Biochemist: The target is ComFB, a late competence development protein from Cyanobacteriota. Its site spans helices and loops, mixing basic, polar and hydrophobic side chains. The binder is an antibody Fv, numbered sequentially along each chain.

Target: MDTGQTERIIKYRNVLESLVAQETCRQLMNLPPKLVKYINPAQVIAYALNRLPPLYATSFEGWQRQQKRATEELGTQITSAVRQGLAAVQRDPLKRVTPLPLIVVEEIKPQEMQTLLKC

Starting antibody: VH: QVQLVQSGAEVKKPGASVKVSCKASGYTFDDHPIHWVRQAPGQGLEWMGYIVPDYGVAKYAQNFQDRVTMTRDTSISTAYMELSRLRSDDTAVYYCARALLYFLGDPFDYWGQGTTVTVSS VL: DIVMSQSPSSLSASVGDRVTITCKSSQSLLSKFPGLNYLAWYQQKPGKSPKLLIYWARKRASGVPDRFSGSGSGTDFTLTISSLQPEDFATYYCQQYLSGYTFGQGTKLEIK

Computed backbone of the complex, before any changes:
Amino acid sequence: MDTGQTERIIKYRNVLESLVAQETCRQLMNLPPKLVKYINPAQVIAYALNRLPPLYATSFEGWQRQQKRATEELGTQITSAVRQGLAAVQRDPLKRVTPLPLIVVEEIKPQEMQTLLKC
Amino acid sequence: QVQLVQSGAEVKKPGASVKVSCKASGYTFDDHPIHWVRQAPGQGLEWMGYIVPDYGVAKYAQNFQDRVTMTRDTSISTAYMELSRLRSDDTAVYYCARALLYFLGDPFDYWGQGTTVTVSS
Amino acid sequence: DIVMSQSPSSLSASVGDRVTITCKSSQSLLSKFPGLNYLAWYQQKPGKSPKLLIYWARKRASGVPDRFSGSGSGTDFTLTISSLQPEDFATYYCQQYLSGYTFGQGTKLEIK
């Protein structure tokens, strides 16, 4: 039992997050390594997601279905949004920001280790 | 620091069941599927299945579909693999492993230390 | 199911050697989108759990030394160790993760 009978945690996810992350890494892998080390992939991913239609799912089956559809129908849009994000991030490569904190749920003591996508 | 810590070694008789735990720390448990992989003595790696922690949905390799159950307890960031109707050829080291990111086609970036399960008469 | 075949099954090499290990899949691992090869390489030392070296065929995982590189696309993939070190004595596995999860049978690298 997760949390007993008195709590309900509603999960939702934008199904494009994984596809945008993969495409970001693909484009970064084609850049010189010296340049890549100054690019924050999270900034590119966020930029791209903000320029794409929101596709949220609240069920695992819905997530799978919409991700498959996006793979088949949205590839060009995702590639373009990521390319635009790369260009935008490169125009301000030294921008310093405070990272988003992890969302803390009562029963979990998360470490800061969000997966650092190192493309 | 990301860690996957598994329960201790088990010795079982044929026909019994074993339940191995995998406690995760150093990351957001819900964001990464947990996979189970086993390795018989002197053999290669064999994928058994995964669980998606935030939804509790599991998928099993065909060879294990009738005998394996994968569960989790998100309140303690722990995944479980239970294998029933054990046979001597189930003797192996059982690993849990974390998927790199939250998508279904990911490699496994962190592995537990392994749990030796010995099935003998 | 996608079958993974590694060669050689074992090899011996000296410190400083360039070592090449090959992995072949029964189907292309190159996804239609985003056009990545869903192929990983793992290192496993005796008595230890596997360690991710390479994913997406050529991307080094965090903390993996530059002497490890991956190449190939589609069905043919190669792991290269450019200058073998004593700590590189291990068994190496390739893995496909495009459709299900299948490991190659392993390549044992021994030091001469």

How do they meet?

Structural biologist: All structures and binding effects here are predictions, with no antibody made or assayed. The heavy chain sets aspartates against target Lys11 and Arg13, and hydrophobic side chains against target Phe60 and Trp63. The light chain covers a helical face including target Gln22, Arg26 and Met29.

Biochemist: The first trial changes heavy tyrosine 55 to phenylalanine. What happens?

Structural biologist: This CDR-H2 tyrosine rests against target Ser59 and Phe60. Predicted affinity is essentially unchanged, so the starting antibody remains the parent sequence, the best design so far. Phenylalanine keeps both contacts, suggesting that the hydroxyl contributes little.

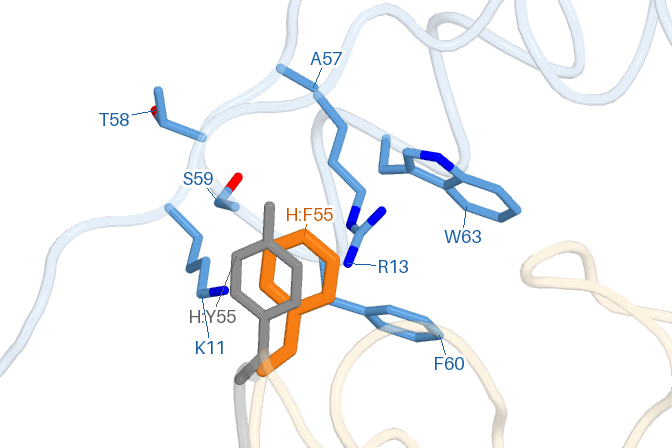
Heavy tyrosine 55 (gray) to phenylalanine (orange), with target residues including Ser59 and Phe60 in blue. Here and below, any dashes link polar atoms that lie close in one sampled model; only those that persist from model to model count as bonds in the text.

Biochemist: What about heavy histidine 32 to serine, heavy phenylalanine 103 to serine and light lysine 59 to methionine?

Structural biologist: Heavy His32 has no stable partner, while Phe103, in CDR-H3, touches target Trp63. Light Lys59 meets target Met29 and Cys119 and hydrogen-bonds to the backbones of Lys118 and Cys119. Predicted affinity falls sharply, and no reliable pose emerges. Losing the ring or the hydrogen bonds could be responsible.

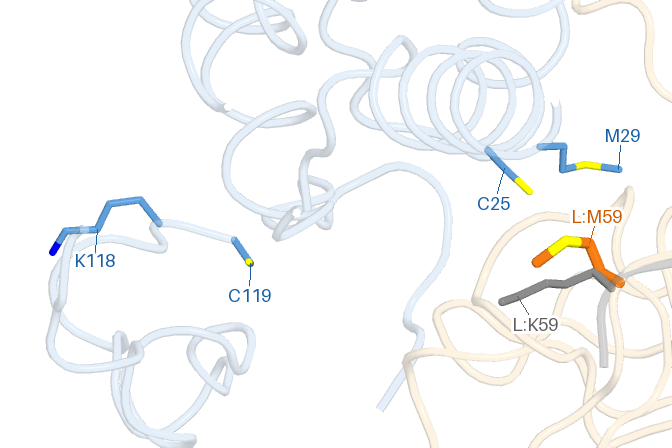
Light lysine 59 to methionine, near target Met29, Lys118 and Cys119.

Biochemist: And heavy tyrosine 55 to threonine?

Structural biologist: This removes the ring lying against target Ser59 and Phe60. It is expected to reduce affinity greatly, and the antibody cannot be placed confidently. Since phenylalanine is tolerated, the position probably needs a broad aromatic surface that threonine cannot supply.

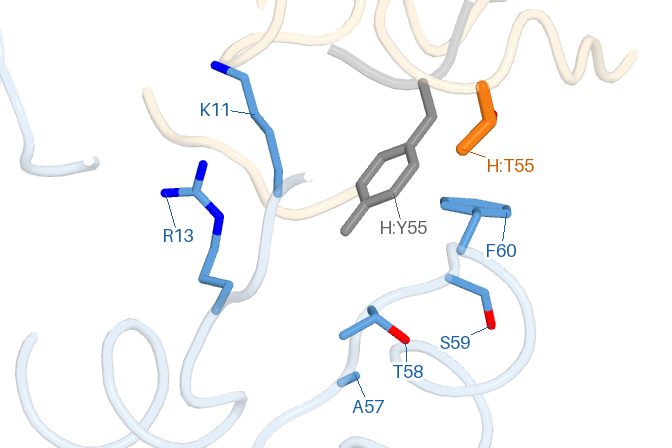
Heavy tyrosine 55 to threonine, beside target Ser59 and Phe60.

Biochemist: What does light glycine 35 to lysine do?

Structural biologist: That CDR-L1 glycine only grazes target Arg26. The replacement is predicted to boost binding and enters the parent sequence. Lysine also just brushes Arg26, while light Pro34 loses its contact with target Glu23 and its backbone hydrogen bond to Arg26. The contacts do not explain the gain.

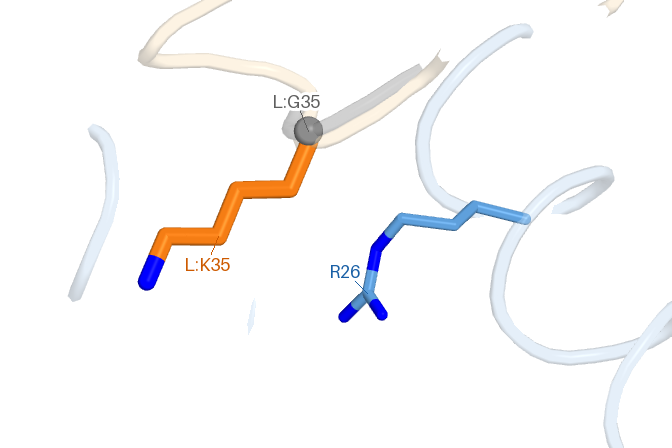
Light glycine 35 to lysine, beside target Arg26.

Biochemist: Next come heavy aspartate 54 to threonine, phenylalanine 103 to leucine and leucine 104 to isoleucine.

Structural biologist: In the parent sequence, heavy Asp54 forms a salt bridge with target Arg13, heavy Phe103 touches target Arg13 and Trp63, and heavy Leu104 meets target Leu19 and Gln22. The modelled interface deteriorates severely, leaving no trustworthy arrangement. The missing charge or reshaped CDR-H3 side chains may matter, but their effects cannot be separated.

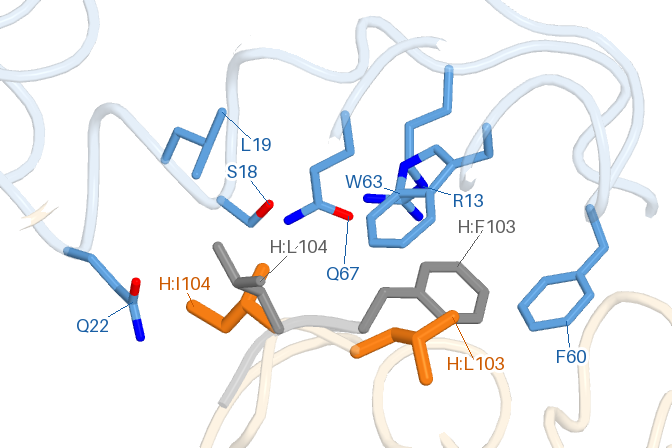
Heavy phenylalanine 103 to leucine and leucine 104 to isoleucine, among target Arg13, Leu19, Gln22 and Trp63.

Biochemist: How does heavy aspartate 54 to glutamate fare?

Structural biologist: The aspartate pairs with target Arg13. With the longer acid, predicted affinity holds steady, and the parent sequence stays. Glutamate preserves the salt bridge and also reaches target Lys11, apparently without net benefit.

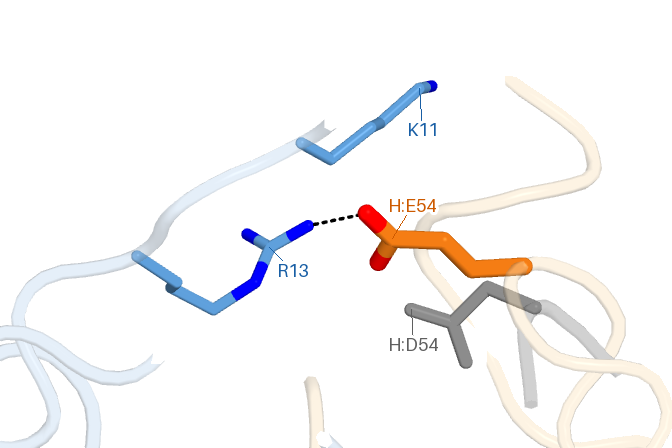
Heavy aspartate 54 to glutamate, with target Lys11 and Arg13.

Biochemist: What of heavy valine 52 to tryptophan with heavy tyrosine 102 to aspartate?

Structural biologist: The valine sits against target Phe60, and the tyrosine against target Arg13 and Trp63. The pair is predicted to diminish binding drastically, and the pose becomes uncertain. Tryptophan may crowd Phe60, or aspartate may be a poor substitute for a ring's flat surface, even near an arginine.

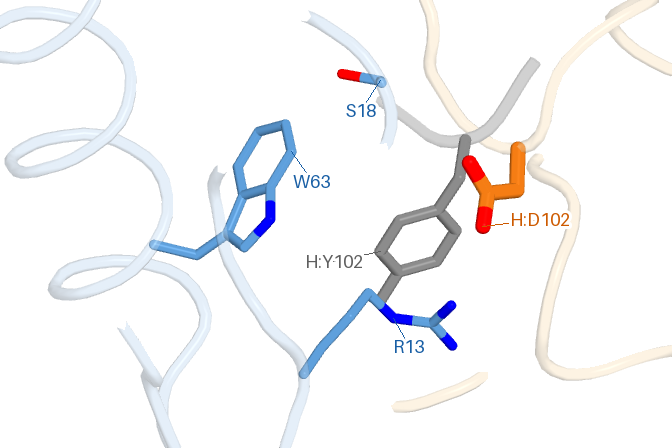
Heavy tyrosine 102 to aspartate, overlaid on the parent pose near target Arg13 and Trp63.

Biochemist: And heavy tyrosine 50 to histidine, heavy valine 57 to alanine and light arginine 58 to lysine?

Structural biologist: Heavy Tyr50 skims target Phe60, and heavy Val57 presses against it. Light Arg58 lies along target Met29, hydrogen-bonding to its backbone and to Asn30. Predicted affinity falls steeply, with no dependable pose. Smaller residues may uncover Phe60, and lysine may fail to reproduce the hydrogen bonds of arginine's forked tip.

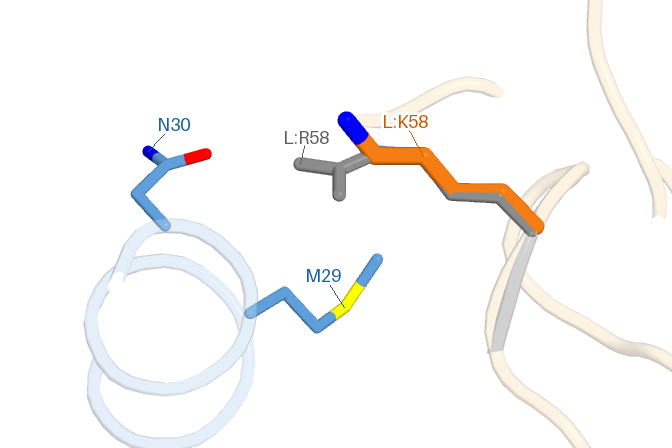
Light arginine 58 to lysine, overlaid on the parent pose beside target Met29 and Asn30.

Biochemist: Suppose we take heavy aspartate 54 to tyrosine with light arginine 58 to isoleucine.

Structural biologist: The aspartate supplies a salt bridge to target Arg13, and the arginine those hydrogen bonds to target Met29 and Asn30. The modelled interface deteriorates badly. In a shifted pose, tyrosine touches target Lys11 and hydrogen-bonds to its backbone, while isoleucine retains only packing against Met29. These contacts seemingly cannot repay the lost polar interactions.

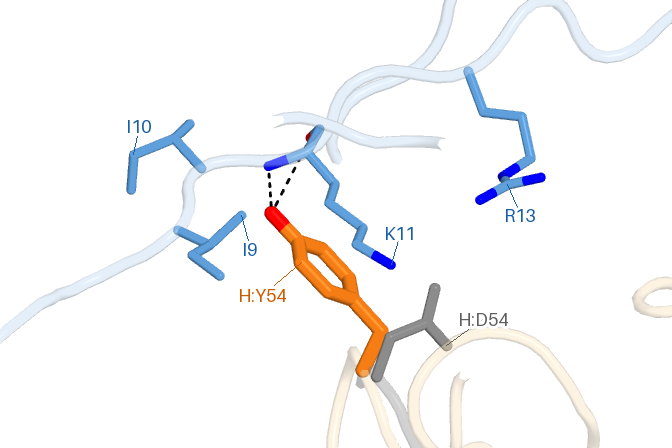
Heavy aspartate 54 to tyrosine, near target Lys11 and Arg13.

Biochemist: What happens with heavy phenylalanine 103 to aspartate?

Structural biologist: The ring leans on target Arg13 and Trp63. Replacing it is expected to reduce affinity greatly, and no convincing pose remains. In this loop, which already carries heavy Asp106, exchanging aromatic packing for another negative charge may be costly.

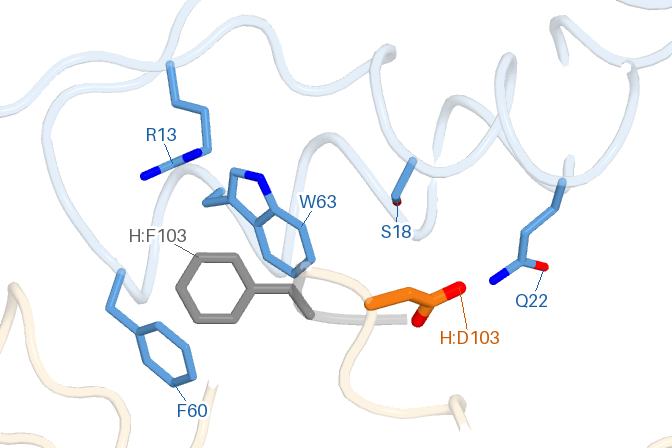
Heavy phenylalanine 103 to aspartate, overlaid on the parent pose near target Arg13 and Trp63.

Biochemist: The next trial combines heavy phenylalanine 103 to aspartate, glycine 105 to asparagine and aspartate 106 to glycine.

Structural biologist: The ring again starts against target Arg13 and Trp63. Heavy Gly105 scarcely reaches target Gln22, and heavy Asp106 has no lasting contact. Predicted affinity rises, and all three replacements join the parent sequence.

Heavy Asp103 now hydrogen-bonds to target Ser18 and Gln22 and sits against Ser18 and Trp63. Neither heavy Asn105 nor Gly106 engages the target steadily, yet together they reverse the aspartate's outcome. Perhaps removing a nearby negative charge, or relocating the flexible glycine, lets the loop present it to polar partners.

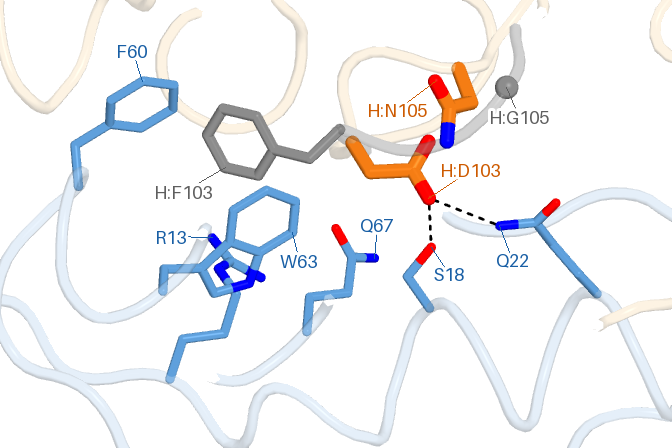
Heavy phenylalanine 103 to aspartate and glycine 105 to asparagine, with target Ser18, Gln22 and Trp63.

Biochemist: How about heavy tyrosine 102 to lysine with light phenylalanine 33 to isoleucine?

Structural biologist: The tyrosine contacts target Arg13 and Trp63, while the CDR-L1 phenylalanine covers target Glu23, Gly75 and Ile78. This is predicted to diminish binding severely, leaving the placement unresolved. Lysine may repel Arg13, and isoleucine may cover the helical surface poorly.

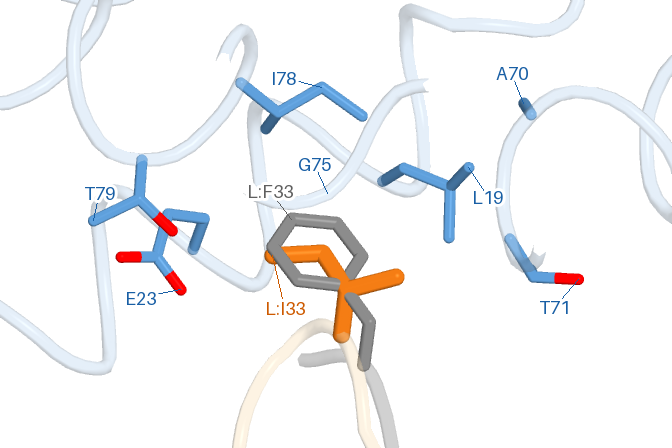
Light phenylalanine 33 to isoleucine, among target Glu23, Gly75 and Ile78.

Biochemist: And heavy aspartate 103 to leucine?

Structural biologist: That aspartate hydrogen-bonds to target Ser18 and Gln22 and touches Trp63. Predicted affinity stays about level, so the parent sequence keeps aspartate. Leucine settles against Gln22 and the antibody moves, separating heavy Leu101 from target Gln22, heavy Tyr102 from target Arg13, and light Lys59 from target Cys119. The aspartate's hydrogen bonds therefore seem dispensable in this remodelled loop.

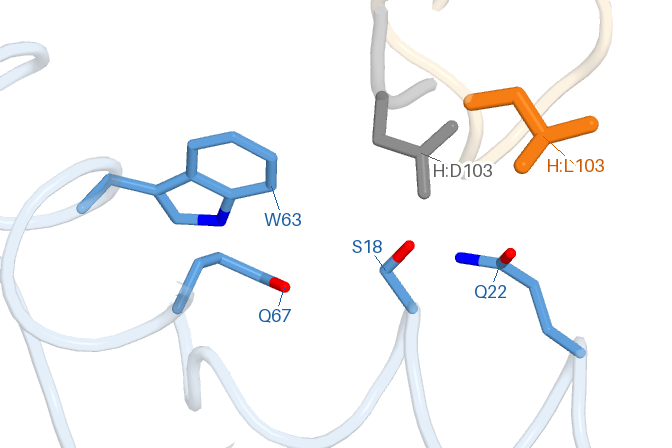
Heavy aspartate 103 to leucine, near target Ser18, Gln22 and Trp63.

Biochemist: What follows from heavy tyrosine 55 to phenylalanine plus heavy glycine 106 to asparagine?

Structural biologist: The tyrosine still meets target Ser59 and Phe60, and the glycine has no consistent partner. The pair is expected to enhance affinity, and both pass into the parent sequence. Phenylalanine keeps those contacts and adds target Thr58, while asparagine finds no steady partner.

Elsewhere, heavy Leu104 gains target Trp63 and Gln64, light Tyr55 hydrogen-bonds to the backbone of target Lys118, and heavy Asp103 leaves Trp63. Phenylalanine was neutral earlier, so the gain may reflect asparagine adjusting CDR-H3, or the ring behaving differently in this background.

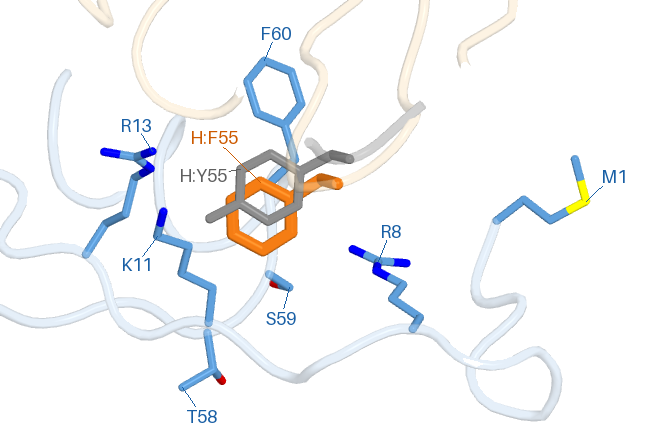
Heavy tyrosine 55 to phenylalanine, beside target Thr58, Ser59 and Phe60.

Biochemist: What does heavy aspartate 54 to glutamate do in this parent sequence?

Structural biologist: The aspartate still pairs with target Arg13. Predicted affinity falls, so it stays. Glutamate keeps the bridge and touches target Lys11, while heavy Tyr27 and Tyr102 gain target Gln111 and Glu112, respectively. However, heavy Asp30 loses its backbone hydrogen bond to Arg13, heavy Phe55 leaves target Thr58, and heavy Asp103 loses packing against target Ser18. Extra length, tolerated before, may disturb this particular fit.

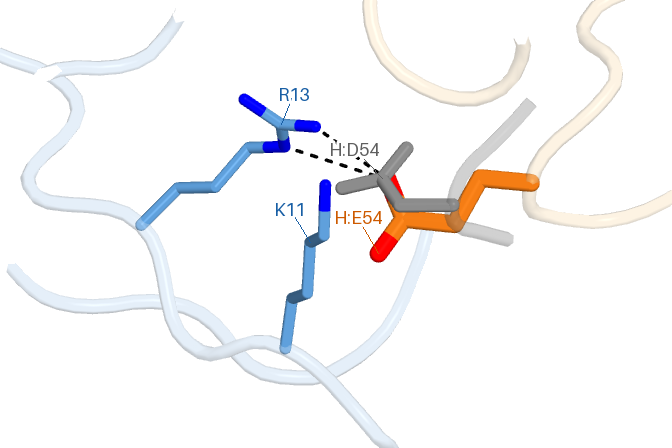
Heavy aspartate 54 to glutamate, beside target Lys11 and Arg13.

Biochemist: And heavy leucine 101 to isoleucine with light proline 34 to serine?

Structural biologist: Both original residues touch target Gln22, and the proline also meets Glu23. The modelled interface deteriorates sharply, with no credible pose. Branching nearer the backbone could distort CDR-H3, or losing proline's rigidity could loosen CDR-L1.

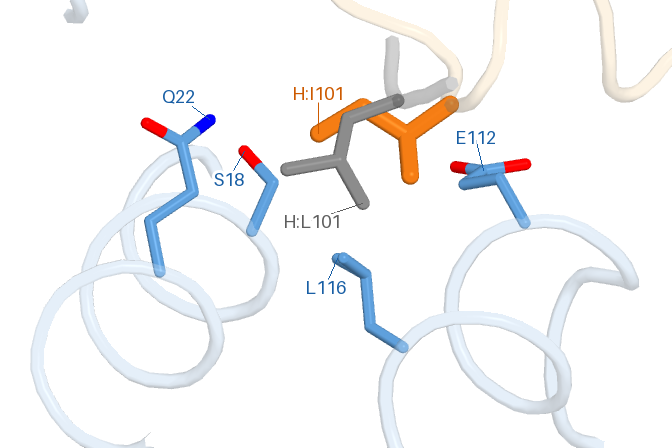
Heavy leucine 101 to isoleucine, near target Ser18 and Gln22.

Biochemist: Which design comes out best?

Structural biologist: The one carrying heavy Phe55, Asp103, Asn105 and Asn106 with light Lys35. Its predicted affinity is far above the starting antibody's, and its interface is modelled confidently, although heavy Arg72 lies near the like-charged target Arg8.

Final sequence: VH: QVQLVQSGAEVKKPGASVKVSCKASGYTFDDHPIHWVRQAPGQGLEWMGYIVPDFGVAKYAQNFQDRVTMTRDTSISTAYMELSRLRSDDTAVYYCARALLYDLNNPFDYWGQGTTVTVSS VL: DIVMSQSPSSLSASVGDRVTITCKSSQSLLSKFPKLNYLAWYQQKPGKSPKLLIYWARKRASGVPDRFSGSGSGTDFTLTISSLQPEDFATYYCQQYLSGYTFGQGTKLEIK

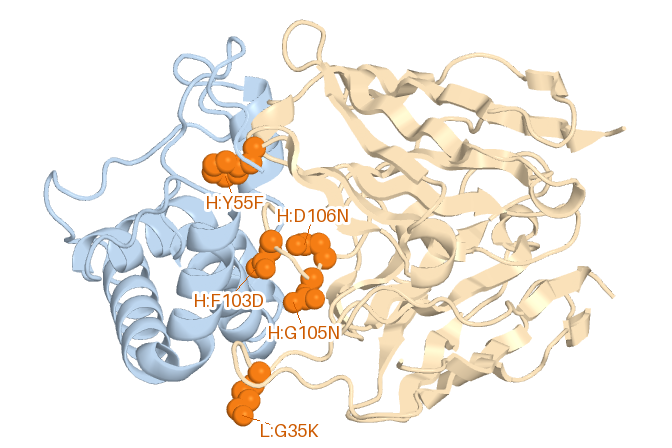
The final complex, with the target pale blue, the antibody pale orange and side chains differing from the start as orange spheres.

Biochemist: So what does this target want from a binder?

Structural biologist: The predictions favor acids facing target Lys11 and Arg13, supplied by heavy Asp30, Asp31 and Asp54, with aspartate safer than glutamate at 54. Around target Phe60 and Trp63, they favor an aromatic ring at heavy 55, accompanied by heavy Val52, Val57, Tyr102 and Leu104. Heavy Asp103 hydrogen-bonds to target Ser18, Gln22 and Gln67, but is favored only with heavy 105 and 106 changed, a setting where leucine does about as well.

On the light chain, the best model keeps nonpolar Phe33, Pro34, Leu36 and Trp56 against the helices, with hydrogen bonds from Tyr38, Tyr55, Arg58 and Lys59. Lysine is preferred to glycine at light 35.

The predictions argue against threonine at heavy 55 and against adding aspartate at heavy 103 to the original loop. They also discourage removing the heavy 54 charge, the rings at heavy 102 and light 33, or the hydrogen bonds from light 58 and 59, though that evidence comes only from combined replacements.